The target is a DUF1801 domain-containing protein from Thalassospira, or possibly one domain of it. The binding site is mostly helical, with charged residues around aromatic ones.

Target sequence: MEVRGWIFELAATDPAIGKITETLKWGEPAWLTPSRSGTTIRADWKSKTAGQIAIYVNCQTDLIDRVRSHFEGILQCEGNRAIILPLDRPLPEGPVKTVLGWALTYHHDKRKR

Starting antibody Fv: VH: QVQLQETGGGLVQPGASMKLSCKASGFTPKYYVSYWVRQRPGQGLEWVAWIGSETGSTDYNDKVKGRATITRDTSSNTAYLQMSSLTSEDTAVYYCARLAGPDVYWGQGTTVTVSS VL: DIVLTQTPLTLPVSPGQRATISCRASQSLTGGGFHLLQWYQQKPGQPPKLLVYWQSNLASGVPARFSGSGSGTDFTLTIHPVEPEDFATYFCQQIYRYSYTFGGGTKLEIK

Predicted complex (target, then binder):
């Protein structure tokens, strides 16, 4: 899975992220940072609506606001926690990895501020 | 046609407070970041503070943290920057800006002069 | 905070020549080849004007003689050919981390 690969790549290249704990929540992957540098990322890889996957972030963060303000026209969001990735086209690696990195360092970045 | 207009500049004494306003007209994006950037005489650009449109999340440059507050009034499409304990180092042109996807809109700036 | 270091501080060129301005970030700005780095032009008494967004995309109305490139920590704004109206100060800005820092500026001057 490309998203999984990107999460581990980000963790290997950014010491602020630290280790990643991968788990399953009701058959769906979730990624946590035991160091508490970031917030939980989940993916919905089950195709409830054919042709897309969703990445979920914690709805208590400002991450979806940031995605919408920075990536309008590139990334689609639903509600206050979901980023929608259509599968009828290549996944936008750069924007997606940027958002994943923001999530994985969310609390680290807030503490420095 | 998007226009941002700063108001609230002028001459202030050291130790005083100021409140700057940034009113947006013709600005329709729902999701954006409002931020303030200042430029000291003969110097470069320095970000001051930002506020997000949805949750109202904020952050501040370390040089103003503790004495600056950024707020917004969505009903009037206006953002505010309030700063206290002003010194001559705060003398600058203050610009407001809005980031919405690929677009960045800037105001014309308002000048704050802190005379000693 | 991410520090952006611009070089040179002053760049004298003649109209018709090529100008190359560098911006170096203290931390990588990349999320898989995508870079939240902006370039601005500023003339005296005016607000900054967006030239390039997301490292390499020209803002609306910006002439094709401007281009942005680079990756990771090293970014470049190129102007060729330089026109008389291009003499101004240029700033890079990152919007990748919360602190939206600017480079120190590069003044493009007539030679």
């Amino acid at each position: 899975m490309e998203v999984r690969g990107w999460i581990f790549e980000l963790a290997a290249t950014d010491p602020a992220i630290g280790k990643i704990t991968e788990t399953l929540k009701w058959g769906e992957p979730a990624w946590l940072t035991p160091s508490r540098s970031g917030t939980t990322i989940r993916a919905d890889w089950k195709s409830k609506t054919a042709g897309q996957i969703a990445i979920y972030v914690n709805c208590q963060t400002d991450l979806i606001d940031r995605v919408r303000s920075h990536f309008e026209g590139i990334l689609q969001c639903e509600g206050n926690r979901a980023i929608i990735l259509p599968l009828d086209r290549p996944l936008p690696e750069g924007p997606v990895k940027t958002v994943l990195g923001w999530a994985l360092t969310y609390h680290h970045d807030k503490r420095k501020r | 046609q998007v226009q941002l207009q700063e108001t609230g500049g002028g001459l202030v004494q050291p130790g005083a407070s100021m409140k700057l306003s940034c009113k947006a007209s013709g600005f329709t994006p729902k999701y954006y970041v409002s931020y303030w950037v200042r430029q000291r005489p003969g110097q470069g650009l320095e970000w001051v503070a930002w506020i997000g449109s949805e949750t109202g999340s904020t952050d501040y440059n370390d040089k103003v943290k503790g004495r600056a507050t950024i707020t917004r009034d969505t009903s009037s499409n206006t953002a505010y920057l309030q700063m206290s304990s002003l010194t001559s180092e705060d003398t600058a042109v203050y610009y407001c800006a809005r980031l919405a996807g690929p677009d960045v809109y800037w105001g014309q700036g308002t000048t704050v002069t802190v005379s000693s | 905070d991410i520090v952006l270091t611009q070089t040179p501080l002053t760049l004298p060129v003649s109209p018709g020549q090529r100008a190359t301005i560098s911006c170096r970030a203290s931390q990588s700005l990349t999320g898989g080849g995508f870079h939240l780095l902006q370039w601005y032009q500023q003339k005296p008494g005016q607000p900054p004007k967006l030239l390039v967004y997301w490292q390499s995309n020209l803002a609306s109305g910006v002439p094709a003689r401007f281009s942005g490139s680079g990756s990771g920590t090293d970014f470049t704004l190129t102007i060729h050919p330089v026109e008389p109206e291009d003499f101004a100060t240029y700033f890079c800005q990152q919007i990748y981390r919360y602190s939206y820092t600017f480079g120190g500026g590069t003044k493009l001057e007539i030679k």

Numbering runs sequentially along each chain. All structures and binding effects here, however plausible, are predictions rather than measurements. Each step mutates the working design, the best so far, and is compared with it.

## Step 1: heavy-chain 54, light-chain 30

Q: Does binding get worse or better with heavy-chain glutamate 54 to lysine and light-chain threonine 30 to serine?

A: Most likely neither, so the working design stands. In CDR-H2, Glu54 rests against the target's like-charged Asp65. Lysine keeps that contact but nears the target's Arg68, perhaps trading one repulsion for another. Light-chain 30 makes no lasting contact either way.

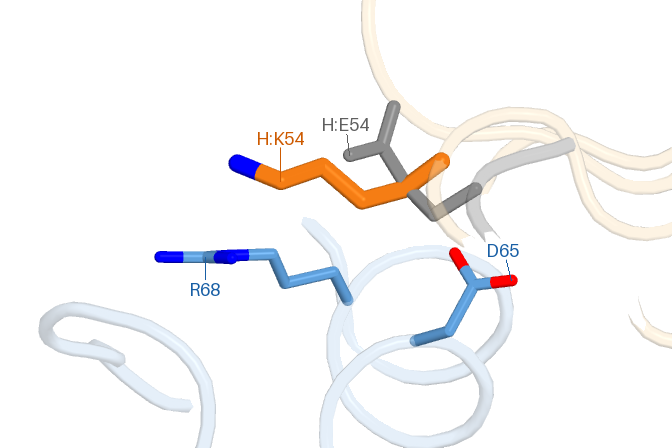
Heavy-chain glutamate 54 to lysine, with the old side chain gray, the new one orange, and target Asp65 and Arg68 blue. Only one of the repeated predictions is pictured each time, with dashes for its possible hydrogen bonds; a bond that most other predictions lack is treated as absent in the text.

## Step 2: heavy-chain 55, light-chain 32

Q: Are heavy-chain threonine 55 to serine and light-chain glycine 32 to serine bad news for binding?

A: No, predicted binding rises, and both mutations are carried forward. Ser55 keeps threonine's hydrogen bonding to target Asp65 and also settles against Asp62. Light-chain 32 goes from grazing the target to no stable contact, while light-chain Tyr98 gains target Lys110. A smaller hydroxyl side chain may fit better here, though neither mutation is tested alone.

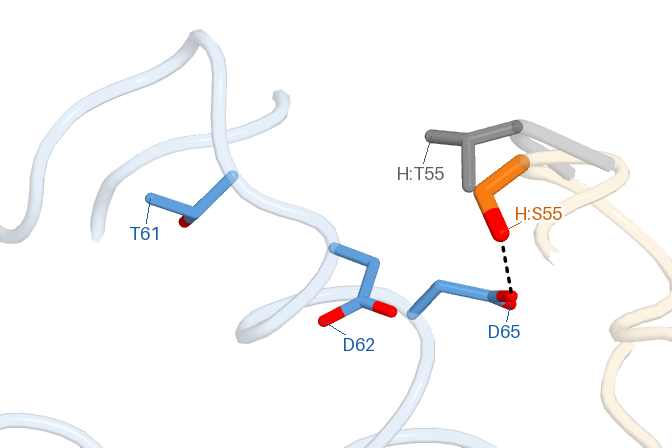
Heavy-chain threonine 55 to serine, with target Thr61, Asp62 and Asp65.

## Step 3: heavy-chain 57, light-chain 96

Q: Is binding preserved with heavy-chain serine 57 to arginine and light-chain tyrosine 96 to valine?

A: No, it is predicted to fall sharply. Ser57 hydrogen-bonds to target Asp62 and Lys110. Arginine forms a salt bridge with Asp62 but brings positive charge near Lys110 and Arg113. Val96 keeps its backbone hydrogen bonds yet loses tyrosine's packing against target Thr98 and Trp102. The antibody shifts, and either mutation could be responsible.

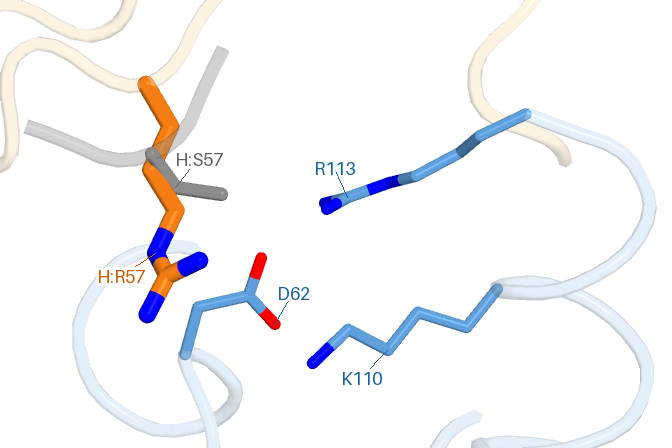
Heavy-chain serine 57 to arginine, with target Asp62, Lys110 and Arg113.

## Step 4: light-chain 31 and 98

Q: Are light-chain glycine 31 to tyrosine and tyrosine 98 to tryptophan a gain or a loss?

A: Seemingly a wash in the prediction, and neither is kept. Tyr31 newly reaches target Leu10, Lys97, Thr98 and Gly101. Trp98 still lies against target Asp62, Arg66 and Lys110, but without tyrosine's hydrogen bonds to Asp62 and Arg66. Light-chain Leu36 also loses its aromatic partners, so added contact may simply offset what is lost.

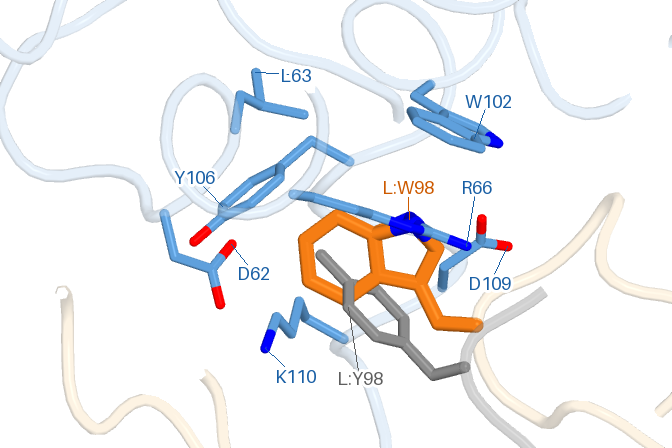
Light-chain tyrosine 98 to tryptophan, with target residues including Asp62, Arg66, Tyr106 and Lys110.

## Step 5: heavy-chain 57, light-chain 54

Q: Do heavy-chain serine 57 to tyrosine and light-chain tryptophan 54 to arginine improve on the working design?

A: No, they are a large predicted setback. The variant has no reliable modelled placement, so its contacts are unknown. Tyrosine may be too bulky for serine's spot between target Asp62 and Lys110, while arginine puts a charge where Trp54 meets the target's nonpolar Ile74.

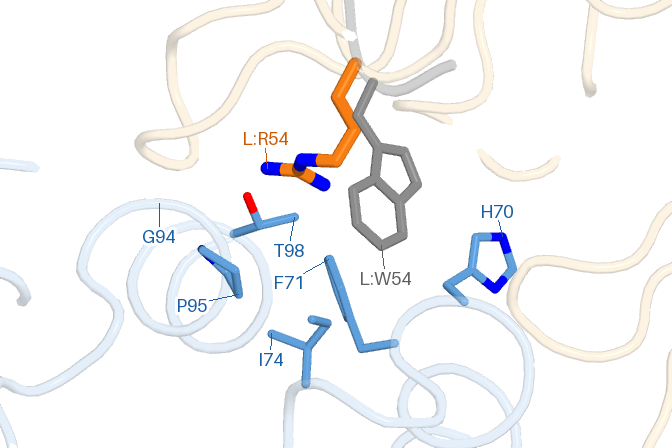
Light-chain tryptophan 54 to arginine, laid onto the earlier design's pose, with target residues including Phe71 and Ile74.

## Step 6: heavy-chain 55, light-chain 36

Q: Would heavy-chain serine 55 to alanine and light-chain leucine 36 to tryptophan be worth keeping?

A: No, predicted binding declines steeply, and the complex cannot be modelled with confidence. Alanine lacks the hydroxyl that Ser55 offers target Asp65. Leu36, in CDR-L1, nestles against target Phe71 and Trp102, where tryptophan may not fit.

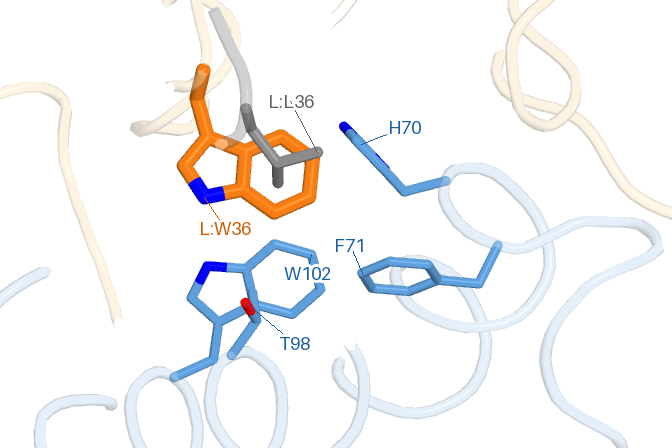
Light-chain leucine 36 to tryptophan, with target His70, Phe71, Thr98 and Trp102.

## Step 7: heavy-chain 59, light-chain 54

Q: Can you tell whether heavy-chain aspartate 59 to glutamate and light-chain tryptophan 54 to histidine help or hurt?

A: Most likely neither, and the working design stays. The longer Glu59 keeps the salt bridge to target Arg113 and adds one to Lys110. However, His54 only brushes Ile74, which tryptophan sits against, and light-chain Arg97 loses its links to target Asp14 and Thr105. These effects may cancel.

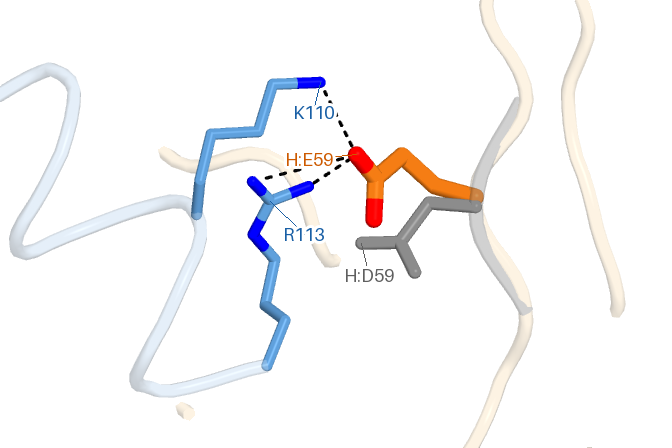
Heavy-chain aspartate 59 to glutamate, with target Lys110 and Arg113.

## Step 8: light-chain 34 and 97

Q: Do light-chain phenylalanine 34 to leucine and arginine 97 to glutamine spell trouble?

A: Yes, predicted binding suffers. Leu34 retains phenylalanine's contacts with target Phe71, Gly94 and Pro95 and adds a backbone hydrogen bond to Thr98. Neutral Gln97, in CDR-L3, gives up arginine's salt bridges to target Asp14 and Asp109 and its hydrogen bond to Thr105, making it the likelier cause.

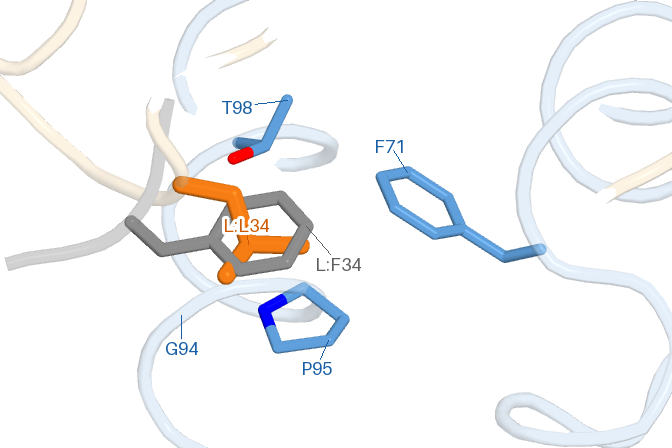
Light-chain phenylalanine 34 to leucine, with target Phe71, Gly94, Pro95 and Thr98.

## Step 9: light-chain 36 and 100

Q: Does binding survive light-chain leucine 36 to glutamine and tyrosine 100 to serine?

A: No, it is predicted to be greatly reduced, with no trustworthy pose to inspect. Glutamine brings a polar group to leucine's place beside target Phe71 and Trp102. Serine is probably too short to reproduce Tyr100's hydrogen bond to target His70.

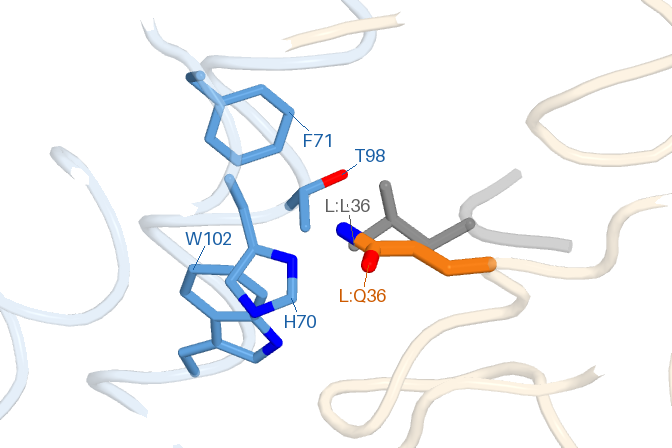
Light-chain leucine 36 to glutamine, with target His70, Phe71, Thr98 and Trp102.

## Step 10: heavy-chain 32, light-chain 97

Q: Would you call heavy-chain tyrosine 32 to aspartate and light-chain arginine 97 to serine a gain or a loss?

A: Seemingly a loss in computed binding. Heavy-chain 32 only skims target Ser69 in either form. Ser97, like glutamine before it, loses the links to target Asp14, Thr105 and Asp109. Together, these steps suggest that this acidic patch favors a long, positive side chain.

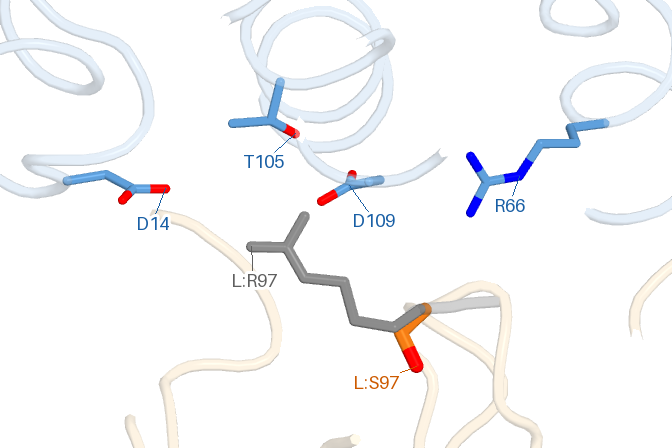
Light-chain arginine 97 to serine, with target Asp14, Arg66, Thr105 and Asp109.

## Step 11: light-chain 36 and 54

Q: Are light-chain leucine 36 to serine and tryptophan 54 to methionine an improvement?

A: No, the prediction is far worse. Met54 holds on to target Ile74 and adds Phe71, but Ser36 loses Phe71 and Trp102. Larger, polar and smaller replacements for Leu36 have all accompanied large declines, suggesting that a medium nonpolar side chain fits best, although each comes with a second mutation.

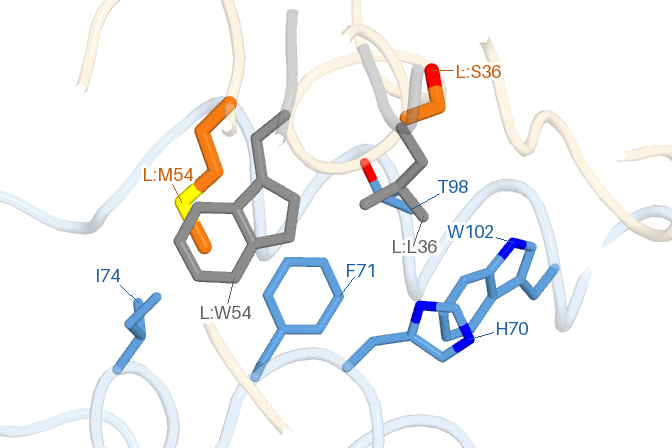
Light-chain tryptophan 54 to methionine and leucine 36 to serine, with target residues including Phe71, Ile74 and Trp102.

## Step 12: heavy-chain 101, light-chain 99

Q: If heavy-chain glycine 101 to threonine and light-chain serine 99 to arginine were adopted, would they earn their place?

A: No, predicted binding drops heavily. Thr101, in CDR-H3, keeps glycine's backbone link to target Ser69 and adds contact with His70. Arg99 brings like charge near target Arg113, where serine has no regular contact. Light-chain Tyr98 and Tyr100 lose hydrogen bonds to target Arg66 and His70, respectively, perhaps through crowding or repulsion.

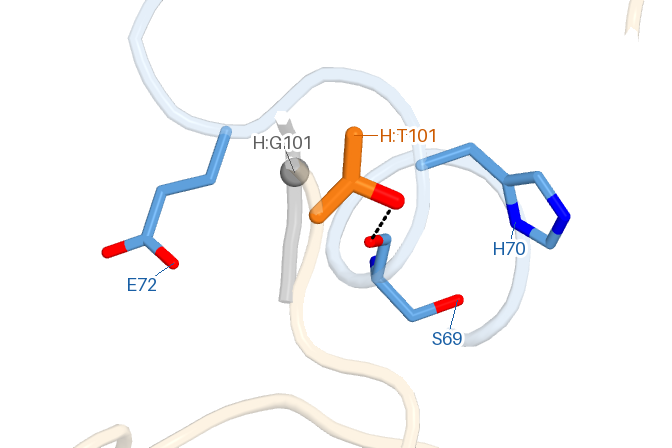
Heavy-chain glycine 101 to threonine, with target Ser69, His70 and Glu72.

## Step 13: light-chain 32 and 96

Q: Is binding better or worse with light-chain serine 32 to phenylalanine and tyrosine 96 to arginine?

A: Worse, most likely. Phe32 newly reaches target Leu10 and Lys97, and Arg96 forms a salt bridge with Asp14. But arginine, like valine earlier, loses tyrosine's packing against target Thr98 and Trp102, and light-chain Leu36 slips off Phe71. That packing may be worth more than the new charge pair.

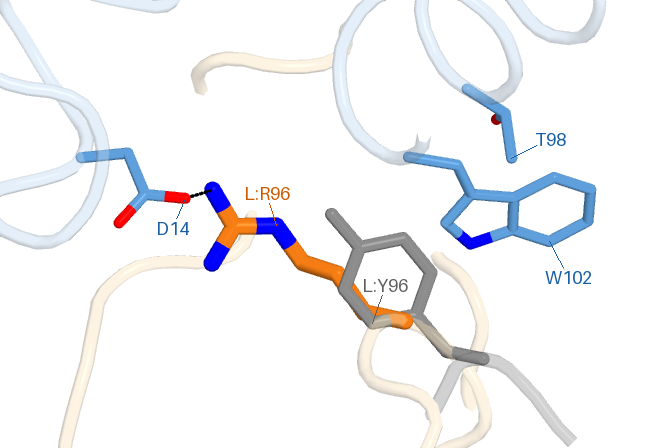
Light-chain tyrosine 96 to arginine, with target Asp14, Thr98 and Trp102.

## Step 14: heavy-chain 99, light-chain 29

Q: Are heavy-chain leucine 99 to glycine and light-chain leucine 29 to asparagine bad news?

A: No, good news: predicted binding rises, and both join the working design. Gly99 gives up leucine's contact with target His70 and only grazes Ser69, while light-chain 29 has no steady contact before or after. Light-chain Trp54 gains target Phe71, and Arg97 presses against Thr105. The loops may settle better, but the contacts do not clearly explain the gain.

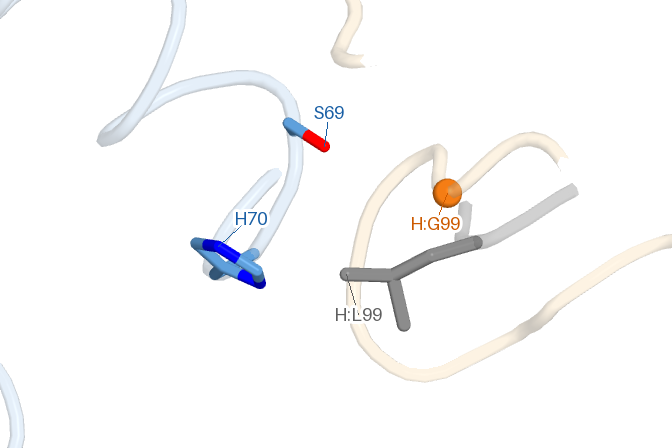
Heavy-chain leucine 99 to glycine, with target Ser69 and His70.

## Step 15: heavy-chain 33 and 59

Q: Is binding preserved with heavy-chain valine 33 to isoleucine and aspartate 59 to methionine?

A: Preserved and improved in the prediction, so both are kept. The larger Ile33, in CDR-H1, retains target Ser69 and reaches Arg66. Met59 trades the Arg113 salt bridge for packing along target Lys110 and Arg113, whose long side chains offer nonpolar surface. Heavy-chain Thr58 and Lys65 also gain hydrogen bonds there. Either mutation may drive the improvement.

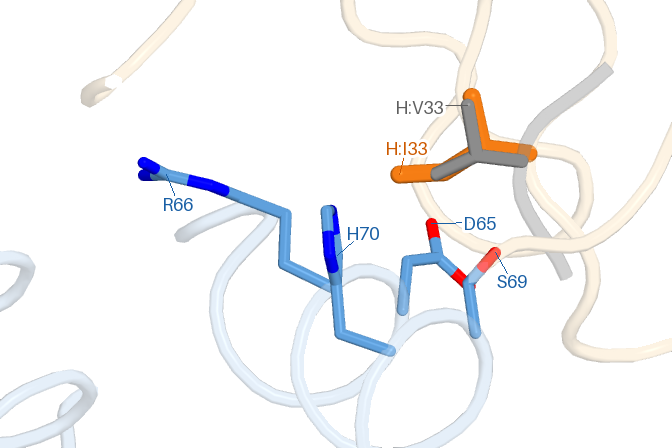
Heavy-chain valine 33 to isoleucine, with target Asp65, Arg66, Ser69 and His70.

## Step 16: heavy-chain 57, light-chain 98

Q: In your view, are heavy-chain serine 57 to arginine and light-chain tyrosine 98 to methionine a gain or a loss?

A: Seemingly a large loss in predicted binding. Arg57 reaches the backbone of target Gln60 but drops serine's hydrogen bonds to Asp62 and Lys110. Met98 touches only target Arg66, losing tyrosine's hydrogen bonds and broad contact. Since tryptophan is tolerated there in step 4, a large ring may matter, though Arg57 could also explain the decline.

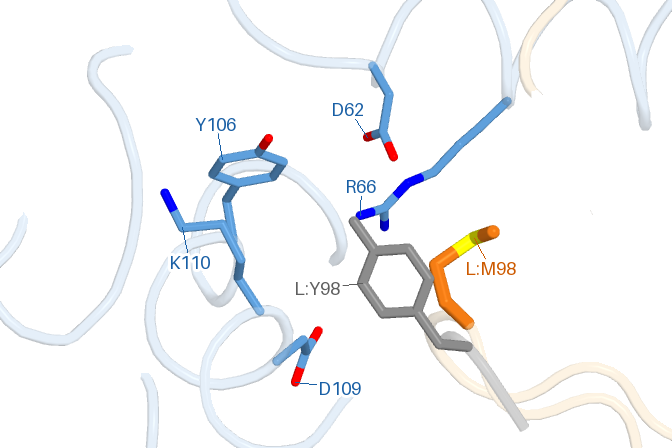
Light-chain tyrosine 98 to methionine, with target Asp62, Arg66, Tyr106, Asp109 and Lys110.

## The resulting design

The best design combines steps 2, 14 and 15 and is predicted to bind far better than the start, with a confidently modelled interface.

Final sequence: VH: QVQLQETGGGLVQPGASMKLSCKASGFTPKYYISYWVRQRPGQGLEWVAWIGSESGSTMYNDKVKGRATITRDTSSNTAYLQMSSLTSEDTAVYYCARGAGPDVYWGQGTTVTVSS VL: DIVLTQTPLTLPVSPGQRATISCRASQSNTGSGFHLLQWYQQKPGQPPKLLVYWQSNLASGVPARFSGSGSGTDFTLTIHPVEPEDFATYFCQQIYRYSYTFGGGTKLEIK

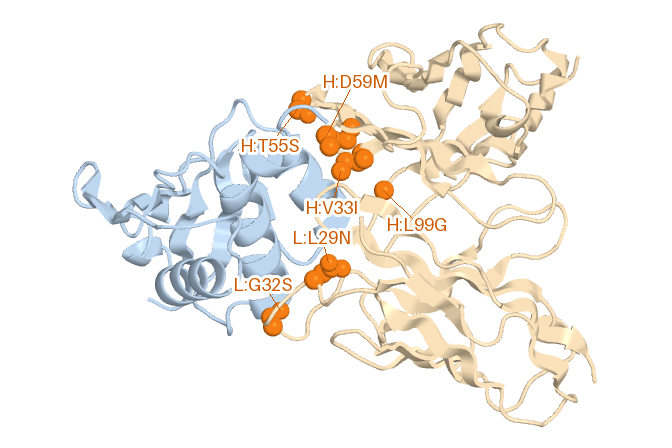
The final complex, target pale blue and antibody pale orange, with side chains that differ from the start as orange spheres.

## What this target wants

Because the mutations come in pairs, these preferences are inferences. Around target Asp62, Asp65 and Lys110, the predictions favor small hydroxyl side chains at heavy-chain 55 and 57, with an aromatic ring at light-chain 98 lying against Arg66. They favor arginine at light-chain 97 for Asp14 and Asp109, and tyrosine at light-chain 100 for His70.

The target's nonpolar surface around Phe71, Ile74 and Trp102 appears to suit light-chain Phe34, Leu36, Trp54 and Tyr96. The favored design also has heavy-chain Ile33 and Met59 against the target's long basic side chains, and a small Gly99 near Ser69.

The predictions argue against bulk at heavy-chain 57, replacing light-chain Leu36 or Tyr96, neutralizing light-chain Arg97, and adding arginine near the target's Lys110 and Arg113.